# Designing a minibinder for an Ereboglobus protein

The target is a phosphoribosyltransferase domain-containing protein from Ereboglobus.

Target sequence: MTPLAFEMISARLRAWQFPGGIDGVVGIASGGVVPAALAAHQLGVGMRVIALNYRDEKNEPRHAEPVLLGSAPDLGAWKRVLLVDDVWVSGKSWRAARALLPETIEVLPFVMKGKVDFALISDINGCVMWPWKTYPQTE

Starting binder sequence: GFSFLDLLSEVFPEDELEQFMEILKRMAKEAKKVNPKRVKSKNFSDNIKQVIDEFLEDHSDLSPEEREKKTDEMVEKFLEEL

Modelled complex:
Amino acid sequence: MTPLAFEMISARLRAWQFPGGIDGVVGIASGGVVPAALAAHQLGVGMRVIALNYRDEKNEPRHAEPVLLGSAPDLGAWKRVLLVDDVWVSGKSWRAARALLPETIEVLPFVMKGKVDFALISDINGCVMWPWKTYPQTE
Amino acid sequence: GFSFLDLLSEVFPEDELEQFMEILKRMAKEAKKVNPKRVKSKNFSDNIKQVIDEFLEDHSDLSPEEREKKTDEMVEKFLEEL
């Protein structure tokens, strides 16, 4: 796994051309929470969190489809939001989260890593280690 | 006085506590670079609160009520140190 420096991620975020007119940011927990906070600060807006239970703590499938944990976030008067995840592989989690948000709200994607044009990092192959996550050490 | 690490040590492994506190410090540095006034804004404090709440949910066995109380304590301590 490739460790990523926080300073490199910060520099890319500062250079990133976010869509205009974003009212708020929604992070997909758990991996999207810190990315959402960083994007929200860059944009000068608030954030909300949506939590889906898709796999257990050992990353094993627990459900055939994502299950909402707790209440869907109240987006208030937001009309145009950035929906943020850490990694985009197939987009399944992102689309599941989108489906739980009001259809009247324009929802735009942003991810930290993936082979998509809305990914901050698309030039590093393989798994990465986020500077804000703790990883088991090999003994 | 007590650091955030002291507050966190009651509920987490020490390595995770140190890494979390470092992330909070780095987020505050970025917020100050973008706009120093934003670190005093309601948006910033609310966003930090959500980050802390999610961390405690992922790394502790606190009940929802205990988590809310601990989150509020950590946010207050963090903002006092800005």

All structures and binding outcomes here are computed predictions, not measurements.

## 1. Glu68 to Lys

Claim: changing the binder's Glu68 to Lys improves on the starting design. Agree or disagree?

Prediction: Agree, it is expected to bind better. Position 68, in helix 4, makes no lasting contact with the target as either residue, so the contacts do not explain the gain. This design becomes the current lead, and Lys68 is carried forward.

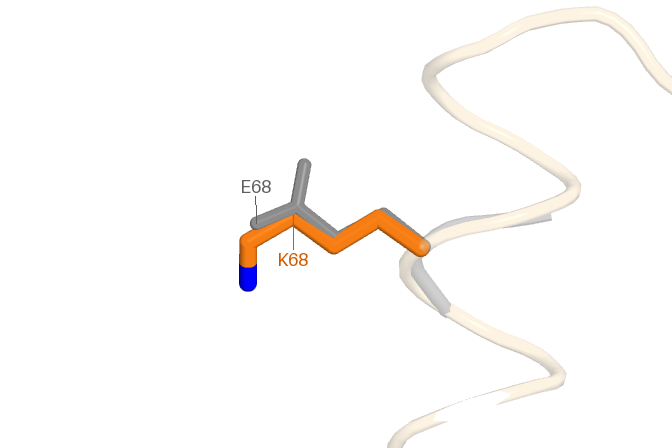
Glu68 to Lys, with the old side chain gray and the new one orange; target residues, blue in close-ups, are too distant to appear. The close-ups each come from a single predicted structure, whose polar contacts are dashed; the text counts only contacts that most of the models share.

## 2. Lys33 to Glu

Does changing Lys33 to Glu give a better binder than the current lead?

Prediction: No, it is modelled as a far poorer binder. Lys33, in helix 2, sits near the target's positively charged Arg14, so reversing its charge looks attractive. Yet the variant cannot be placed reliably on the target, a result that local charge does not explain.

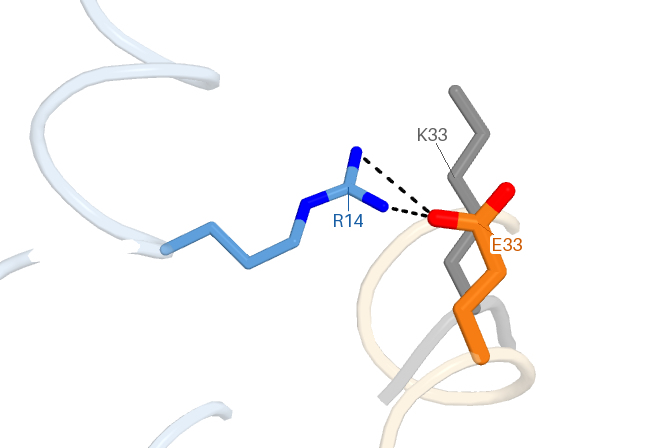
Lys33 to Glu, beside the target's Arg14.

## 3. Met27 to Tyr

Should Met27 to Tyr be a priority when choosing binders to make?

Prediction: No, predicted binding falls sharply. Met27, in helix 2, nestles against the target's Phe6, Ala37 and Leu38, whereas the tyrosine design finds no convincing fit. This hydrophobic patch probably suits a flexible side chain better than a rigid ring with a polar tip.

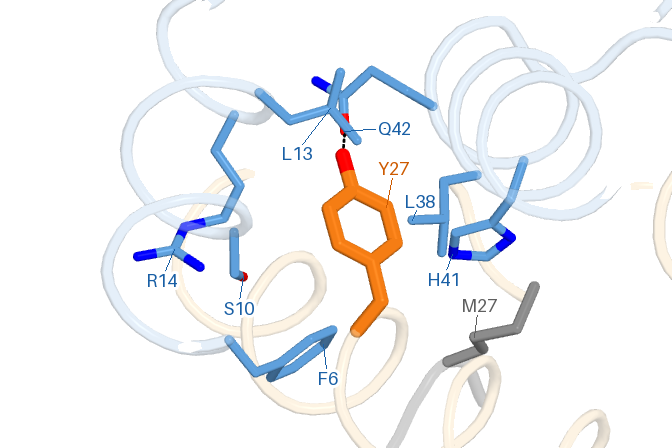
Met27 to Tyr, with target residues including Phe6, Leu38 and His41.

## 4. Asn47 to Trp

Is changing the binder's Asn47 to Trp deleterious to binding?

Prediction: Yes, it is predicted to be severely deleterious. Asn47, in helix 3, hydrogen-bonds to the backbone of the target's Val45 and Met47 and lies against Gly46 and Met47. With tryptophan, the binding arrangement is uncertain. A bulky ring likely cannot reproduce the small amide's close bonds.

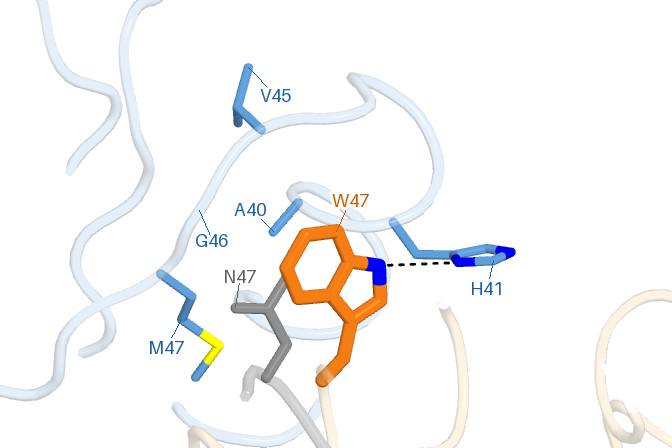
Asn47 to Trp, with the target's Ala40, His41, Val45, Gly46 and Met47.

## 5. Asn47 to Arg

True or false: Asn47 to Arg would boost the binder's affinity.

Prediction: False; computed affinity drops steeply. Arginine can donate hydrogen bonds, but no dependable complex emerges when it replaces the backbone-binding asparagine. Together with the tryptophan result, this suggests that the site needs compact size and suitable geometry as well as polarity.

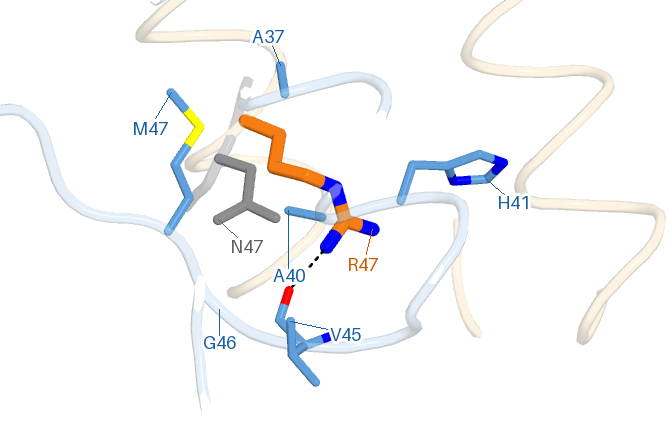
Asn47 to Arg, with target residues including Val45, Gly46 and Met47.

## 6. Glu30 to Ala

Claim: the Glu30 to Ala variant is a better binder than the current lead. Agree or disagree?

Prediction: Disagree; it is expected to bind far worse. Glu30, in helix 2, touches the target's Phe6 and Ser10 and forms a salt bridge with Arg14. The alanine design has no well-defined docking position, perhaps because a methyl group is too short to reach this surface.

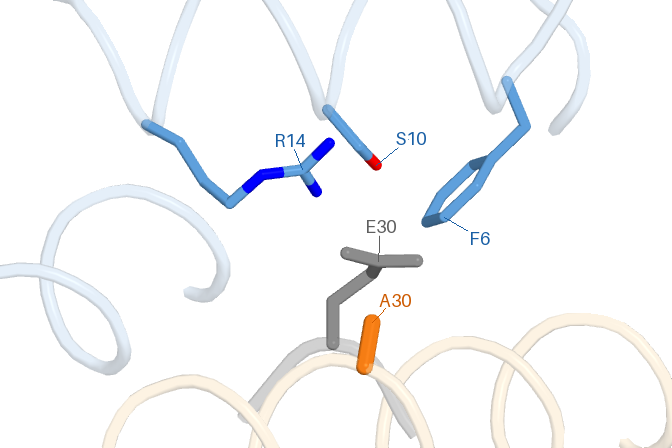
Glu30 to Ala, overlaid on the earlier design's pose, with the target's Phe6, Ser10 and Arg14.

## 7. Phe44 to Met

Is the Phe44 to Met version of the binder better than the current lead?

Prediction: No, its predicted binding is much poorer. Phe44, in helix 3, rests against the target's His41, and with methionine the binder's placement becomes doubtful. A flat aromatic ring may support the histidine in a way that a flexible chain cannot.

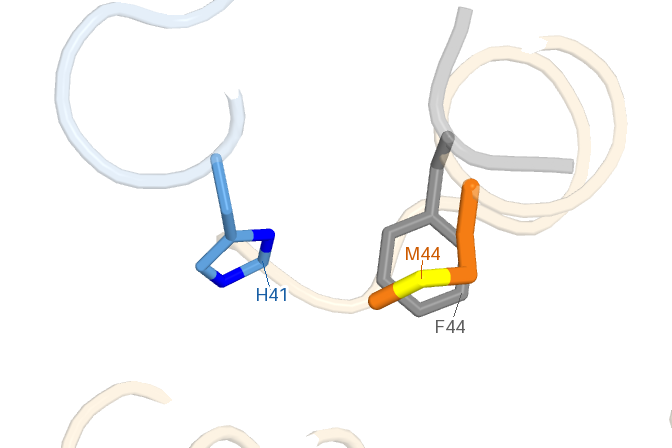
Phe44 to Met, beside the target's His41.

## 8. Ala31 to Asn

Does a binder with Ala31 to Asn deserve priority?

Prediction: No, modelled binding falls a long way. Ala31, in helix 2, also meets the target's His41, and the asparagine design yields no trustworthy complex. There may be too little room here for a larger, polar group.

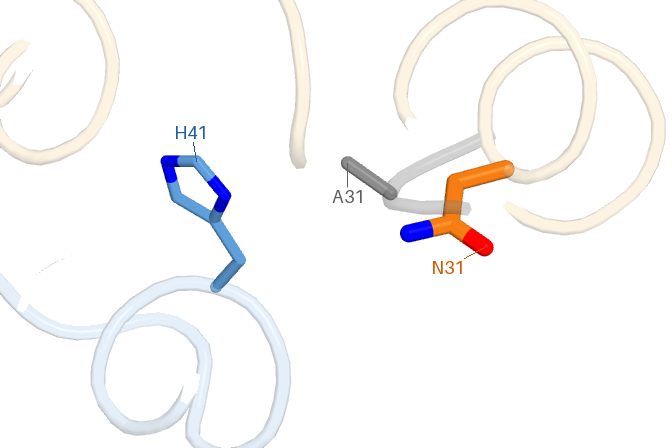
Ala31 to Asn, superimposed on the earlier design's pose, with the target's His41.

## 9. Gln19 to Leu

Does changing the binder's Gln19 to Leu harm binding?

Prediction: Yes, the predicted harm is large. Gln19, in helix 2, hydrogen-bonds to the target's Thr134. Leucine's side chain cannot make that bond, which may be part of why this design lacks a clear binding mode.

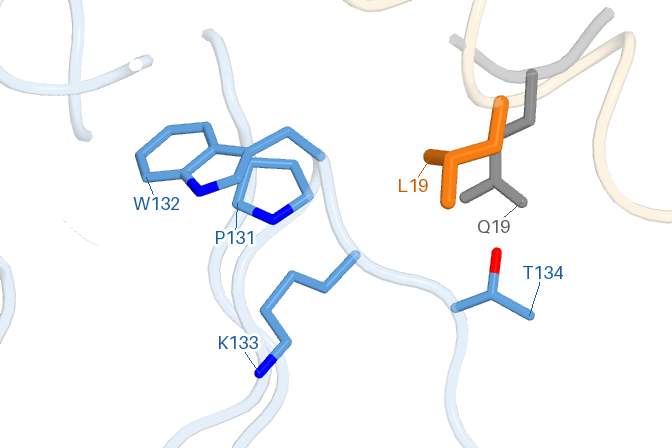
Gln19 to Leu, laid onto the earlier design's pose, with the target's Pro131, Trp132, Lys133 and Thr134.

## 10. Phe44 to Leu

True or false: Phe44 to Leu would raise the binder's affinity.

Prediction: False; expected affinity is far lower. Leucine keeps the position hydrophobic but removes the ring that meets the target's His41, and the complex is again uncertain. With both aliphatic replacements faring badly, phenylalanine's shape or aromatic character seems to matter.

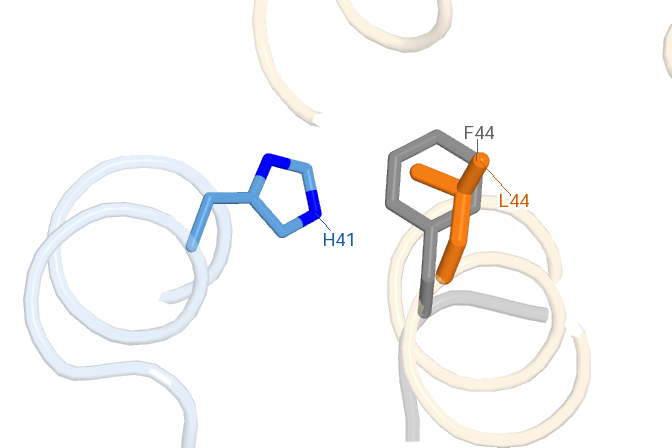
Phe44 to Leu, overlaid on the earlier design's pose, with the target's His41.

## 11. Arg26 to Trp

Claim: changing the binder's Arg26 to Trp improves on the current lead. Agree or disagree?

Prediction: Disagree; it is modelled to bind far worse. Arg26, in helix 2, lies along the target's Phe6 and forms a salt bridge with Glu7. Tryptophan keeps the Phe6 contact and reaches the target's Ser10, Leu38 and Gln42, but loses the salt bridge. The wider contact apparently cannot make up for arginine's charge or flexibility.

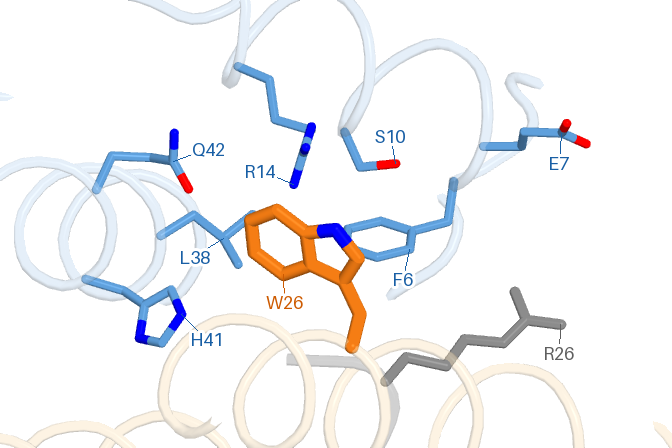
Arg26 to Trp, with target residues including Phe6, Glu7, Ser10, Leu38 and Gln42.

## 12. Glu30 to His

Does changing Glu30 to His give a better binder than the current lead?

Prediction: Yes, it is predicted to be a far better binder. Glutamate touches the target's Phe6 and Ser10 and pairs with Arg14. Histidine gives up that salt bridge, hydrogen-bonds to Ser10 and settles against Ser10, Leu13 and Leu38. Elsewhere, the binder's Lys33 gains contact with the target's Arg14, and the binder's Ile48 with the target's His41.

Histidine plausibly suits this mixed surface by offering a polar nitrogen to the serine and a ring to the leucines, neither of which alanine can supply. This design becomes the current lead, carrying His30 and Lys68 forward.

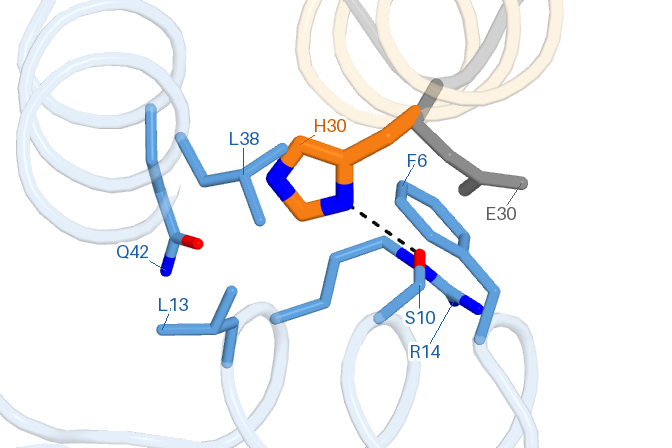
Glu30 to His, with the target's Phe6, Ser10, Leu13, Arg14, Leu38 and Gln42.

## 13. Gln19 to Leu

With His30 now in the binder, should Gln19 to Leu be prioritized?

Prediction: No, computed binding falls. In the current lead, Gln19 only grazes the target's Thr134, while leucine sits against it. The substitution loses in both backgrounds, suggesting that a polar side chain suits this position even when its target contact is faint.

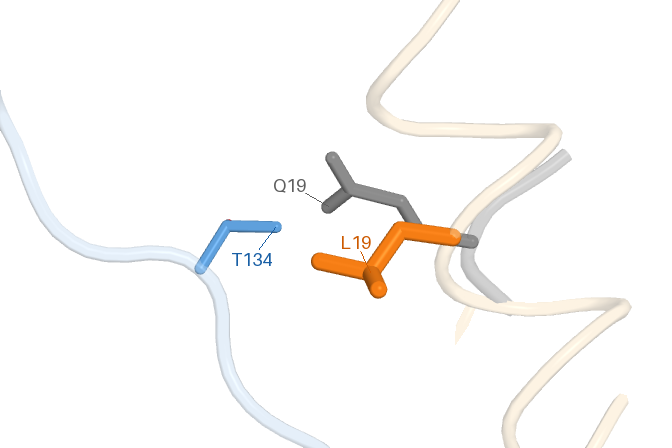
Gln19 to Leu, beside the target's Thr134.

## 14. Val34 to Leu

Is changing the binder's Val34 to Leu deleterious?

Prediction: Yes, it is expected to weaken binding. At this helix 2 position, both residues touch the target's Arg14 and Gln42, so the contacts alone do not explain the loss. The longer leucine may simply fit less comfortably.

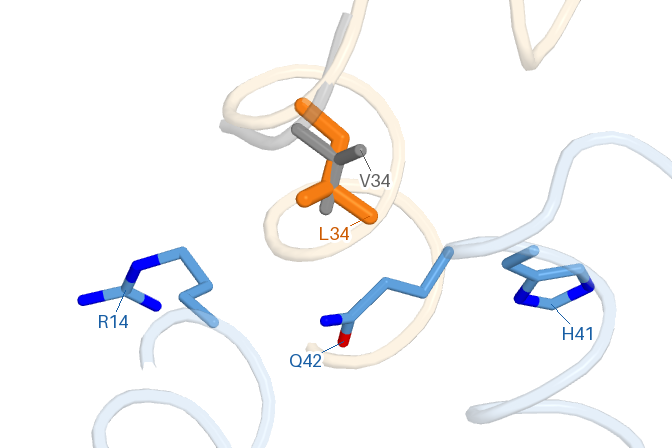
Val34 to Leu, with the target's Arg14, His41 and Gln42.

## 15. Glu54 to Asp

True or false: Glu54 to Asp would boost the binder's affinity.

Prediction: False; predicted affinity stays about level. Glu54, in helix 3, hydrogen-bonds to the target's Ser30 and leans on Val33. Aspartate keeps both interactions, which probably explains why the shorter chain is tolerated. The current lead retains Glu54.

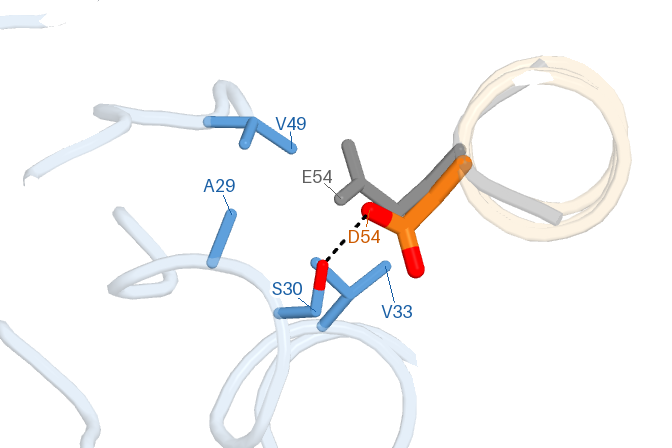
Glu54 to Asp, with the target's Ala29, Ser30, Val33 and Val49.

## 16. Arg26 to Tyr

Claim: the Arg26 to Tyr variant is a better binder than the current lead. Agree or disagree?

Prediction: Disagree; its modelled binding is worse. In the current lead, Arg26 contacts the target's Phe6. Tyrosine keeps that contact and adds the target's Pro131, while the binder's Lys29 gains a salt bridge with the target's Glu7. These gains leave the decline unexplained, though a second aromatic replacement now trails arginine.

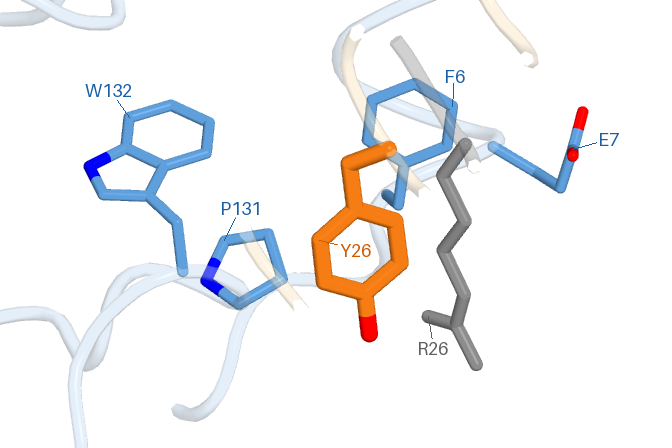
Arg26 to Tyr, with the target's Phe6, Glu7, Pro131 and Trp132.

## 17. Arg26 to Ile

Is the Arg26 to Ile version of the binder better than the current lead?

Prediction: No, it is predicted to be a much poorer binder. Isoleucine touches the target's Pro131 and Trp132 as well as Phe6, and the binder's His30 also reaches Phe6. However, the binder's Met27 loses the target's Phe6 and Val34, and the binder's Asn43 loses the target's Gly46.

The branched side chain may shift how the binder sits. All three replacements suggest that position 26 prefers a long, flexible, charged residue to a more hydrophobic one.

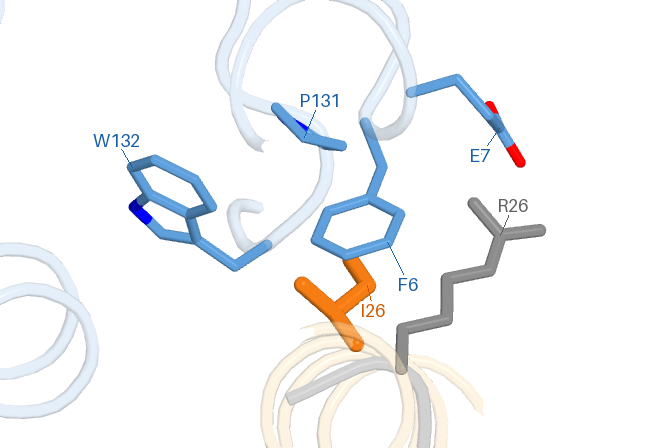
Arg26 to Ile, with the target's Phe6, Glu7, Pro131 and Trp132.

## 18. Glu54 to Thr

Should a binder with Glu54 to Thr be made ahead of the current lead?

Prediction: There is no particular reason to; expected binding is about the same. Threonine keeps glutamate's contact with the target's Val33 but drops the hydrogen bond to Ser30. Neither that bond nor the negative charge appears essential here. The substitution is not carried forward.

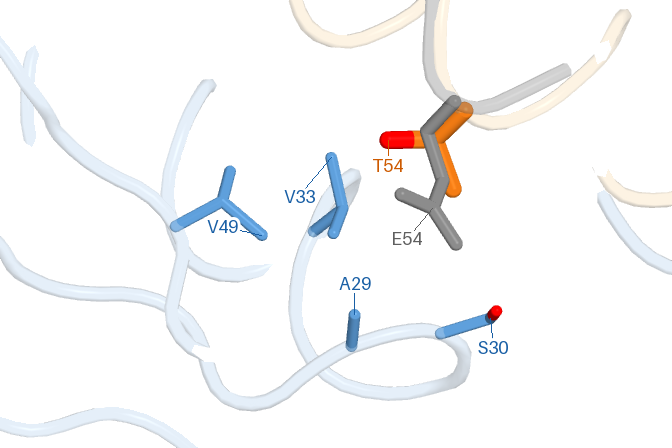
Glu54 to Thr, with the target's Ala29, Ser30, Val33 and Val49.

## 19. Gln50 to Val

True or false: Gln50 to Val would increase the binder's affinity.

Prediction: False; computed affinity is roughly unchanged. Gln50, in helix 3, lies against the target's Met47 and hydrogen-bonds to its backbone. Valine keeps the contact without the bond, and the binder's Glu54 gains contact with the target's Val49. The bond may contribute little, or the new contact may offset its loss. The current lead keeps Gln50.

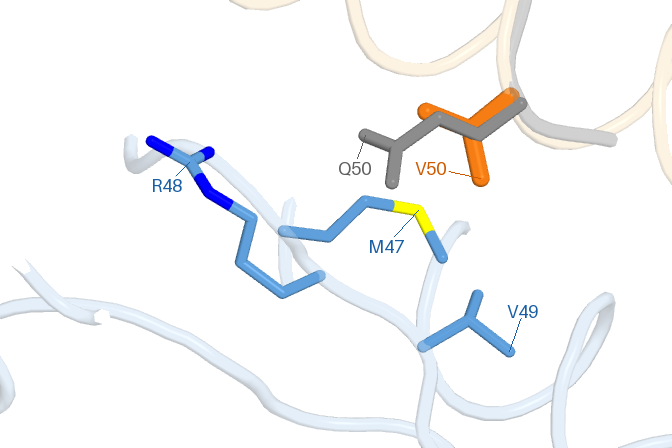
Gln50 to Val, with the target's Met47, Arg48 and Val49.

## The best design and what the target wants

The best is design 12, which combines Glu68 to Lys with Glu30 to His. It is predicted to bind far better than the starting design, and its interface is modelled with confidence.

Final binder sequence: GFSFLDLLSEVFPEDELEQFMEILKRMAKHAKKVNPKRVKSKNFSDNIKQVIDEFLEDHSDLSPEERKKKTDEMVEKFLEEL

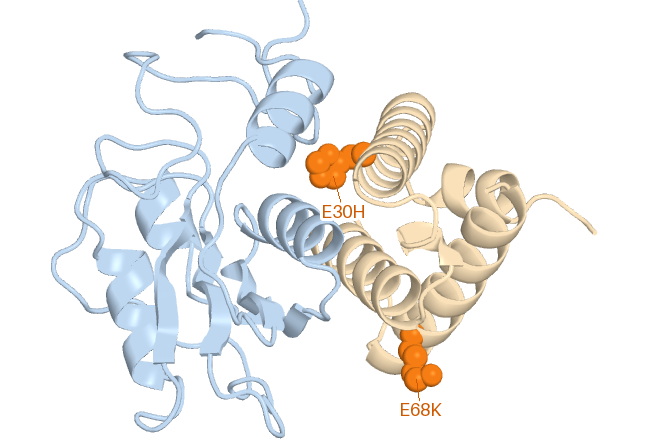
The final complex, with the target pale blue, the binder pale orange and the binder's substituted His30 and Lys68 side chains as orange spheres.

The predictions favor an interface built mainly from binder helices 2 and 3. On helix 2, they favor histidine at position 30, combining a hydrogen bond to the target's Ser10 with ring contact against Leu13 and Leu38. Nearby, they favor flexible, hydrophobic Met27 and long, charged Arg26, both beside the target's Phe6, along with small Ala31, compact Val34 and polar Gln19 on the binder.

On helix 3, they favor aromatic Phe44 against the target's His41, and the small amide of Asn47 against the backbone of the target's Val45 and Met47. Binder positions 50 and 54 are more forgiving, accepting shorter side chains that preserve contact with the target's Met47 and Val33, respectively. The binder's Ile23, Arg38, Asn43, Ile48, Val51 and Asp58 also meet the target, but their preferences are untested. Away from the interface, Lys68 is favored for no evident reason.

The predictions argue against enlarging binder residues 31, 34 or 47, placing tyrosine at 27, trimming 30 to alanine, removing the ring at 44, making 19 or 26 hydrophobic, or reversing the charge at 33. For this target, they appear to reward a side chain's local fit more than added contacts or simple charge matching.